Interviewer: The target is a bacterial phage tail collar domain-containing protein: MEMYLGQVLLFAGNFTPVNWAICEGQILQISQNQSLFAILGTRFGGDGRETFGLPKIASHDGINYIICVNGIFPSRN

The starting minibinder is: GITINKDYFSFEFKSKKGNKFKAIVPLNTKEPQVMIAPLPGEPIYYSEDDGNEIIATFADEISNEEAKKYVKKAIELFEEIKKNQ

Computed backbone of the complex, before any changes:
Amino acid sequence: MEMYLGQVLLFAGNFTPVNWAICEGQILQISQNQSLFAILGTRFGGDGRETFGLPKIASHDGINYIICVNGIFPSRN
Amino acid sequence: GITINKDYFSFEFKSKKGNKFKAIVPLNTKEPQVMIAPLPGEPIYYSEDDGNEIIATFADEISNEEAKKYVKKAIELFEEIKKNQ
């Protein structure tokens, strides 16, 4: 399965897949996530100079929303 | 229909709101690891110049209760397929 950077999907499993993060509002460093920052900006937090944030999406009972943090950069636009 | 091979199985479904999804489940794990992705499978992207937002529309397109039903179906299929292997 191809993984597109910034793609969100629903995941029910006992570990977070490699290259994905749970959407818990984490703050990430721009220097290590430049392409993801180009997609997300500071919509979900961070200072936009050194940091930015991931979405915070409520989930329940072992079902989580996960976002691709390493993947193919979307080419539309 | 269910798509099956050695590595995974998948099935498509439509939510009550009419949005299309795909469940994808690897077969080479001890426990089921269920992924549900919206079709056509593309997230909404934004440009800072346009002021658009990435909308977490996935949560609005299917309820947690409905998603649980398809996760349960996926787990049952995983167990049935593994039993026949």
């Amino acid at each position: 399965m191809e993984m597109y950077l910034g793609q969100v999907l629903l995941f029910a499993g006992n570990f977070t897949p490699v290259n994905w993060a749970i959407c818990e509002g984490q703050i990430l460093q721009i220097s290590q996530n430049q392409s993801l920052f180009a997609i997300l900006g500071t919509r979900f937090g961070g200072d936009g100079r050194e940091t930015f944030g991931l979405p915070k999406i409520a989930s329940h009972d072992g079902i989580n929303y996960i976002i691709c943090v390493n993947g193919i950069f979307p080419s539309r636009n | 229909g269910i798509t099956i091979n050695k590595d995974y199985f998948s099935f498509e479904f439509k939510s009550k709101k009419g949005n299309k999804f795909k469940a994808i489940v690897p077969l080479n794990t001890k426990e089921p690891q269920v992924m549900i992705a919206p079709l056509p499978g593309e997230p909404i992207y934004y440009s800072e110049d346009d002021g658009n937002e990435i909308i977490a529309t996935f949560a609005d397109e299917i309820s947690n209760e409905e998603a649980k039903k398809y996760v349960k179906k996926a787990i049952e299929l995983f167990e049935e397929i593994k039993k026949n292997q």

Designer: All structures and binding changes here are computed predictions, unconfirmed by measurement.

Interviewer: Relative to the starting template, is the Q33→E variant a tighter or a looser binder?

Designer: Looser, by prediction. The binder's loop residue Q33 rests against target F11 and F15 and hydrogen-bonds to N14. Glutamate adds charge and removes a hydrogen-bond donor, which may matter, but the variant has no reliable pose to inspect.

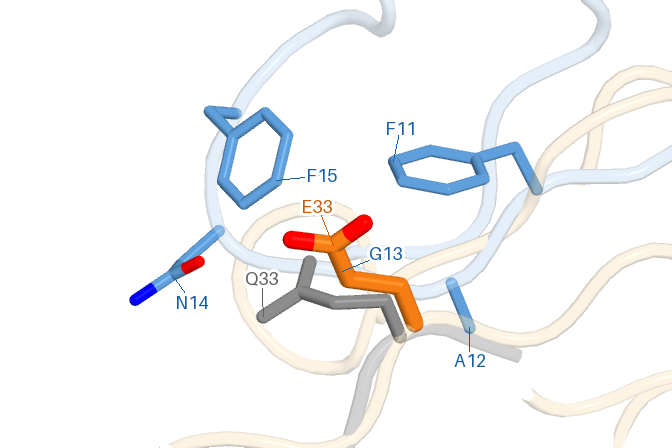
Q33→E, with the old side chain gray, the new one orange, and target residues including F11, N14 and F15 blue. Only one of the repeated predictions is pictured each time, with dashes for its possible hydrogen bonds; the text counts only contacts that most of the models share.

Interviewer: How is binding affected by A59→R?

Designer: Positively, in the prediction, so this becomes the template. In the binder's first helix, alanine sits against target Y65, which arginine only grazes. Binder Q33 gains contact with target G13, but these changes hardly explain the improvement.

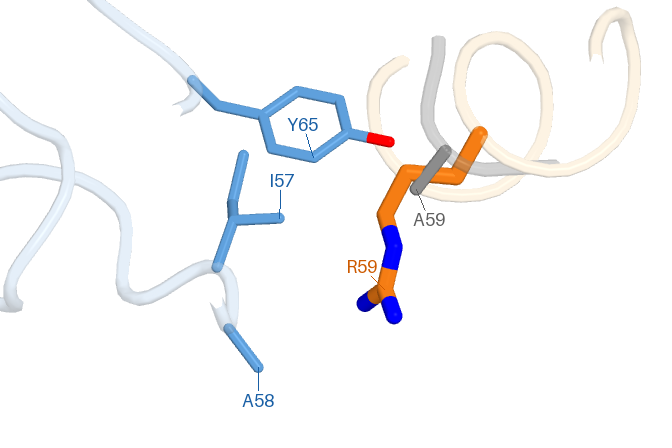
A59→R beside target I57, A58 and Y65.

Interviewer: What does A37→G do to affinity?

Designer: Nothing meaningful; predicted affinity holds steady, and A37 stays. Either residue in the binder's fourth strand just brushes target L9, so the methyl group seems to contribute little.

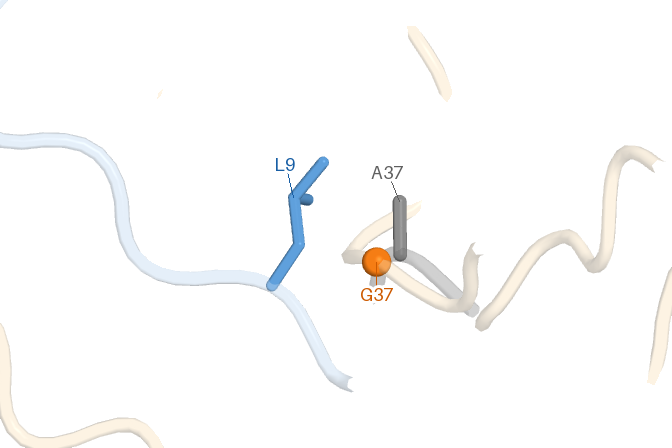
A37→G beside target L9.

Interviewer: Is binding lower or higher after Y8→E?

Designer: Higher, as computed, and the template takes E8. Neither residue, on the binder's second strand, keeps steady contact with the target, so the contacts leave this gain unexplained.

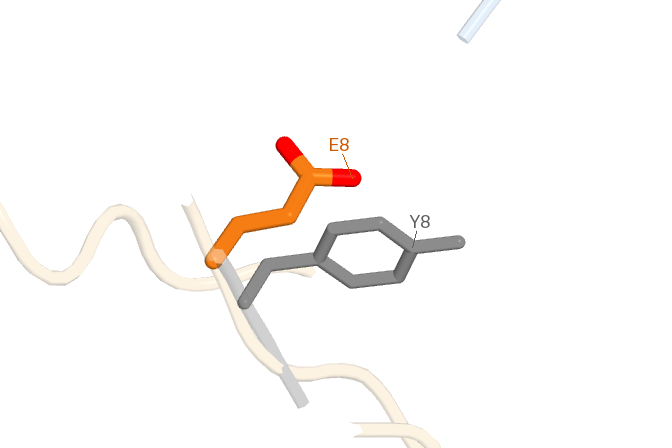
Y8→E, with no target residue close enough to draw.

Interviewer: Does Y45→I give the target a stronger partner?

Designer: No, a predicted equivalent, so Y45 remains. This loop tyrosine only skims target V8, and isoleucine makes no lasting contact, suggesting there is little to lose in this template.

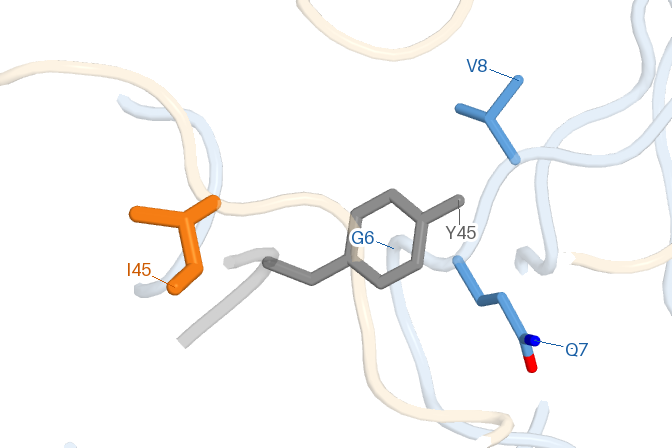
Y45→I near target G6, Q7 and V8.

Interviewer: Is the E48→L variant tighter or looser than the template?

Designer: Far looser, by prediction, so we keep E48. The loop glutamate has no steady target partner, while leucine lightly touches target R43 and R76. Losing a negative charge near arginines could hurt, though the contacts alone don't explain so large a drop.

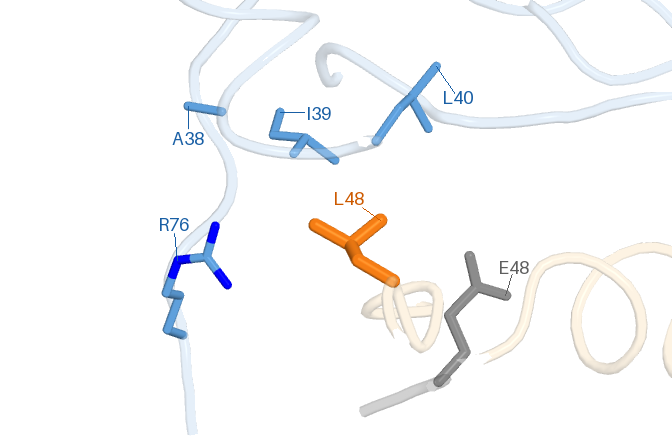
E48→L with target A38, I39, L40 and R76.

Interviewer: How is binding affected by Y46→K together with G51→I?

Designer: Positively, as modelled, and both enter the template. In the first helix, glycine only grazes target R43, whereas isoleucine nestles against target I39, L40 and F44. In the loop, lysine brushes target N77 where tyrosine has no steady contact.

Binder G41, E42 and Y45 gain hydrogen bonds to target Q7, S75 and G6 respectively, while binder K68 loses its salt bridge to target D61. Covering a hydrophobic patch plausibly helps, but neither mutation can be credited alone.

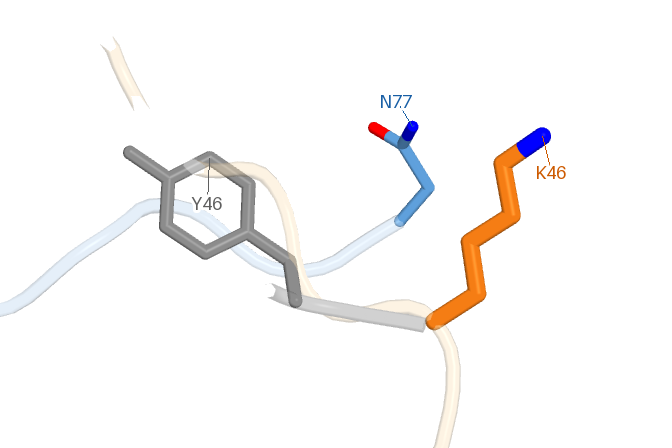
Y46→K beside target N77.

Interviewer: What do K68→R and V71→P do to affinity?

Designer: They lower predicted affinity sharply, and both are dropped. In the binder's second helix, K68 meets target D61, and V71 meets target A12 and I63. The variant cannot be placed reliably. Proline may disrupt the helix, but its effect isn't separated from arginine's.

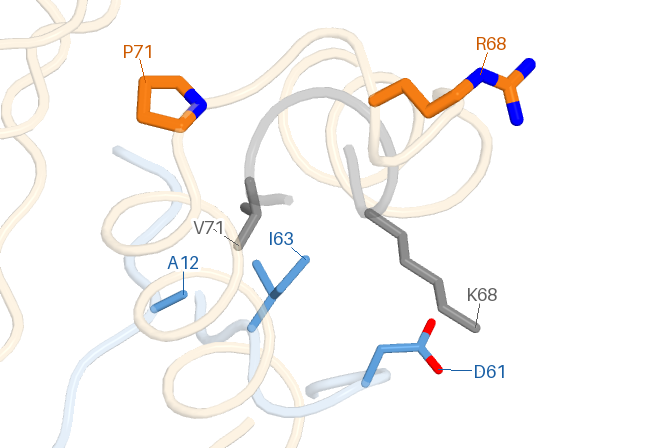
K68→R and V71→P with target A12, D61 and I63.

Interviewer: Is binding lower or higher after A67→I?

Designer: Neither; it is computed to be essentially the same, so A67 stays. Isoleucine in the second helix presses against target L10, H60 and I63, which alanine hardly reaches. Binder I36 and I55 lose packing against target L10 and V8, however, possibly offsetting that.

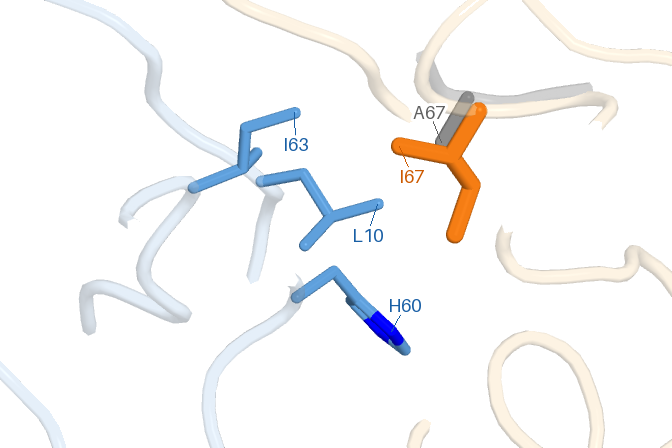
A67→I beside target L10, H60 and I63.

Interviewer: Do I51→V and N52→E make a stronger partner?

Designer: No, an equivalent one by prediction, and neither is kept. Valine covers target I39, L40 and F44 as isoleucine does, and either residue at binder position 52 lies against target F44. The patch appears to accept a smaller branched side chain.

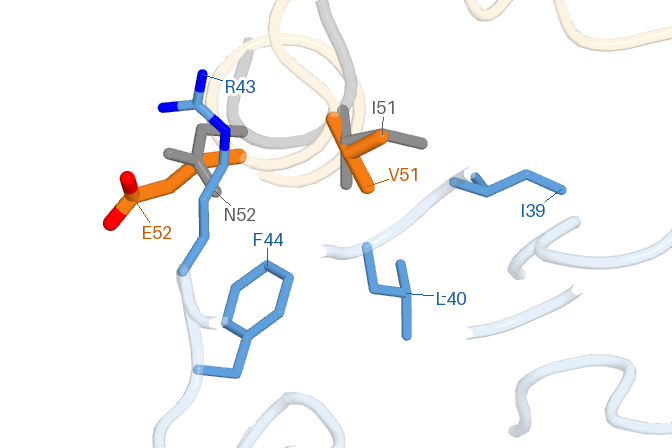
I51→V and N52→E with target I39, L40, R43 and F44.

Interviewer: Is the I54→Y variant tighter or looser?

Designer: Neither; expected affinity about matches the template, which stands. In the first helix, isoleucine has no steady target contact, while tyrosine leans on target V8 and hydrogen-bonds to its backbone. Added contacts need not bring a predicted gain.

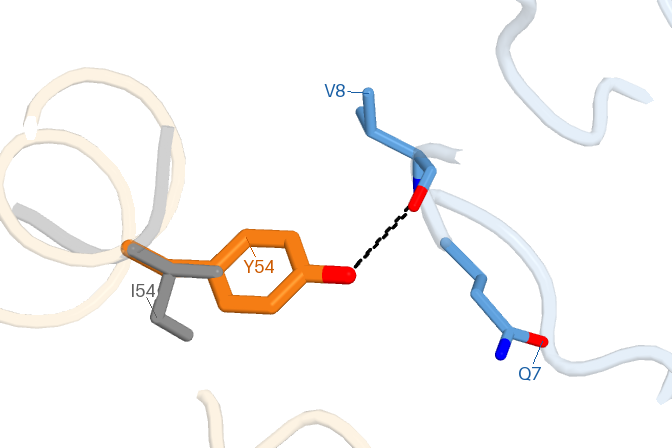
I54→Y beside target Q7 and V8.

Interviewer: How is binding affected by N64→D?

Designer: It isn't, really, in the prediction, so N64 stays. Both residues, in the second helix, touch and hydrogen-bond to target H60. Aspartate puts a like charge near target D61, perhaps cancelling the hydrogen bonds binder R59 gains to the target backbone.

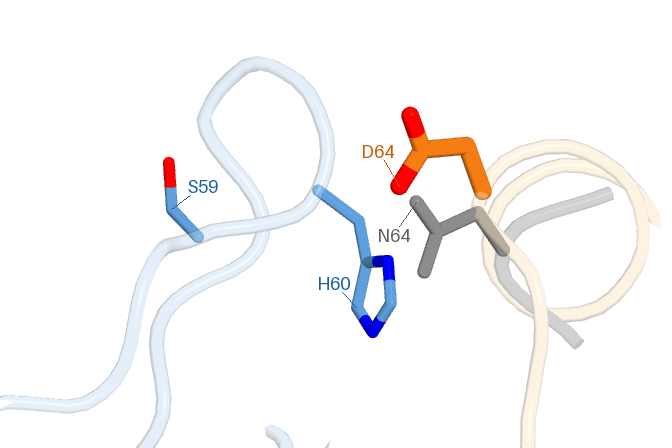
N64→D beside target S59 and H60.

Interviewer: What does E42→L do to affinity?

Designer: Computed affinity holds steady, and E42 remains. The loop glutamate lies against target Y4 and hydrogen-bonds to S75. Leucine contacts target Q7 instead, while binder G41 loses its hydrogen bond there, in what seems an even trade overall.

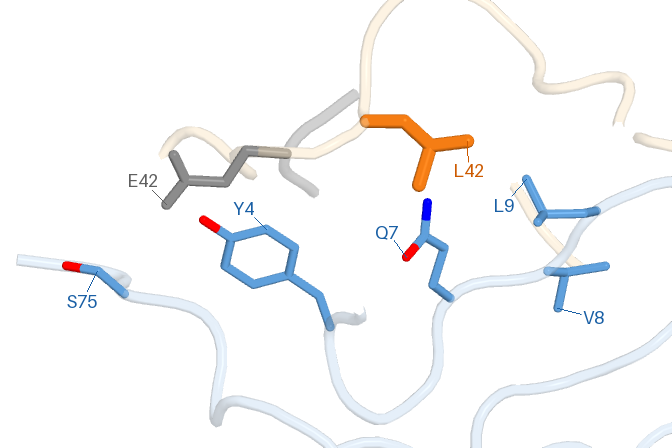
E42→L with target Y4, Q7 and S75.

Interviewer: Is binding lower or higher after I36→T plus K68→Y?

Designer: Much lower, as predicted, so the template stands. Binder I36 pairs its strand backbone with target L10 and packs against it, while binder K68 touches target D61. No dependable pose emerges for the variant. Losing hydrophobic bulk or positive charge could each be responsible.

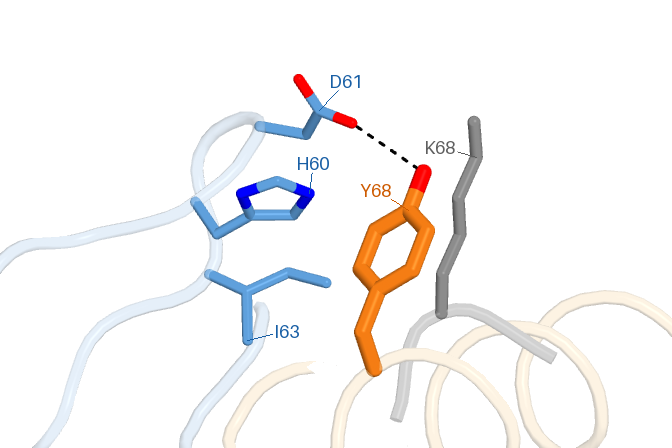
K68→Y with target H60, D61 and I63.

Interviewer: Does M35→F give the target a stronger partner?

Designer: Yes, a stronger one by prediction, and it becomes the template. Methionine in the fourth strand contacts target L9 and F11. Phenylalanine keeps both and reaches target M1, P17 and I66, suggesting the ring fills this hydrophobic pocket better. Binder E8 and R59 also gain hydrogen bonds to the target backbone, though binder Q33 loses one.

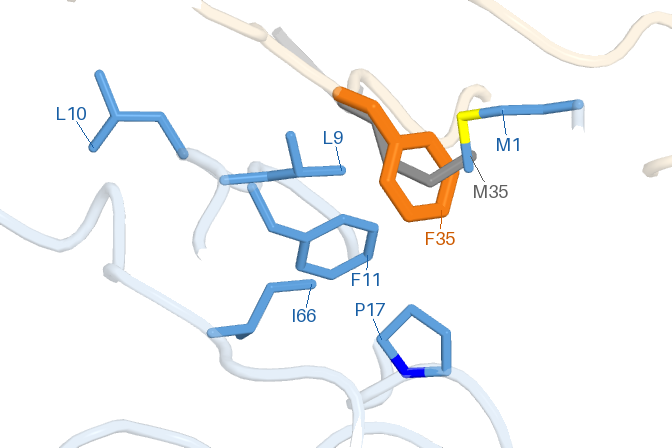
M35→F among target M1, L9, F11, P17 and I66.

Interviewer: Is the Q33→K variant tighter or looser?

Designer: Neither; modelled affinity is about level, so Q33 stays. Both side chains rest on target F11. This loop position may tolerate positive charge better than negative, although the glutamate result comes from a different template.

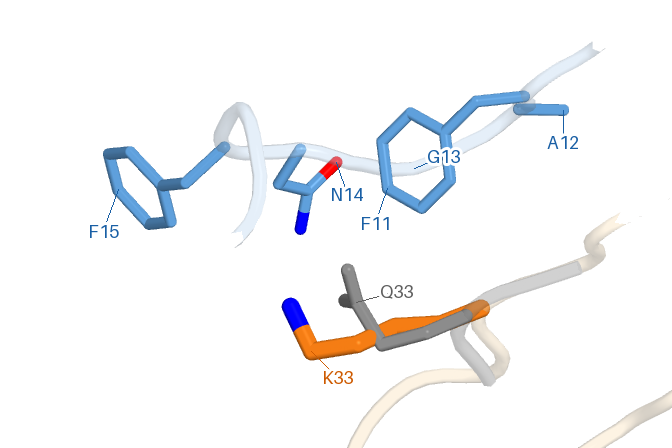
Q33→K near target F11, N14 and F15.

Interviewer: How is binding affected by F35→M with K46→F?

Designer: Very negatively, in the prediction, and neither is kept. Binder F35 fills its pocket and K46 skims target R76 and N77, but the variant has no trustworthy pose. Restoring methionine alone would recreate the previous template, so suspicion falls on F46. The contacts don't say why, and earlier templates tolerate an aromatic tyrosine there.

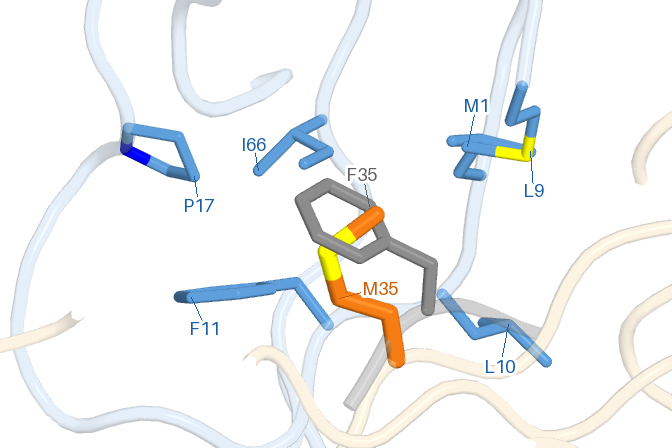
F35→M among target M1, L9, F11, P17 and I66.

Interviewer: What does R59→F do to affinity?

Designer: It lowers predicted affinity, so R59 stays. In this template, arginine lies along target I57, A58, H60 and Y65 and hydrogen-bonds to the backbone of target A58 and S59. Phenylalanine retains only the I57 contact, probably because its ring lacks arginine's reach and hydrogen-bond donors.

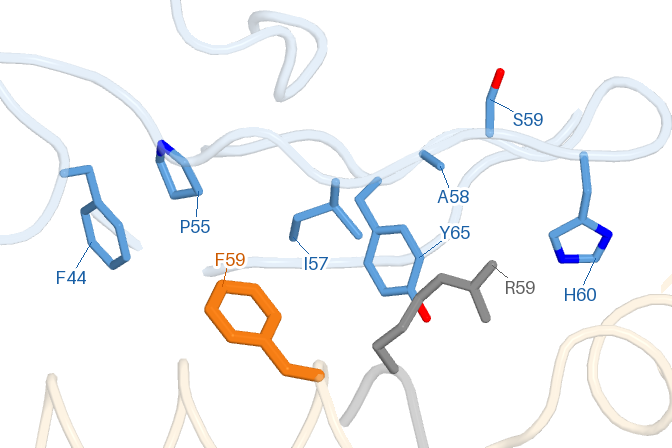
R59→F with target I57, A58, S59, H60 and Y65.

Interviewer: Which design is best overall?

Designer: The one carrying Y8→E, M35→F, Y46→K, G51→I and A59→R, predicted to bind far better than the start: GITINKDEFSFEFKSKKGNKFKAIVPLNTKEPQVFIAPLPGEPIYKSEDDINEIIATFRDEISNEEAKKYVKKAIELFEEIKKNQ

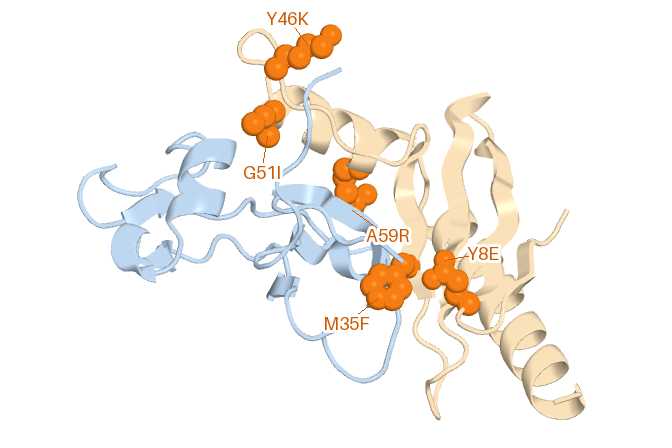
The final complex, with the target pale blue, the binder pale orange and side chains that differ from the start as orange spheres.

Interviewer: What does this target want from a binder?

Designer: The predictions favor a strand whose V34 and I36 pair with the backbone of target A12 and L10, with an aromatic F35 between them filling the hydrophobic pocket. On the binder's first helix, they favor a branched hydrophobic residue at 51 against target F44, nonpolar I55 and F58 over target V8, and arginine at 59 reaching the target backbone. On the second helix, a polar residue at 64 meets target H60, lysine at 68 pairs with target D61, and valine at 71 covers target A12 and I63. Glutamate is favored at binder position 8, where it ends up hydrogen-bonding to the backbone of target M1.

In the binder, the predictions argue against glutamate at 33, leucine at 48, phenylalanine at 59 and probably at 46, and the pairs K68→R with V71→P and I36→T with K68→Y. Extra bulk at 54 or 67 adds contact without a predicted benefit.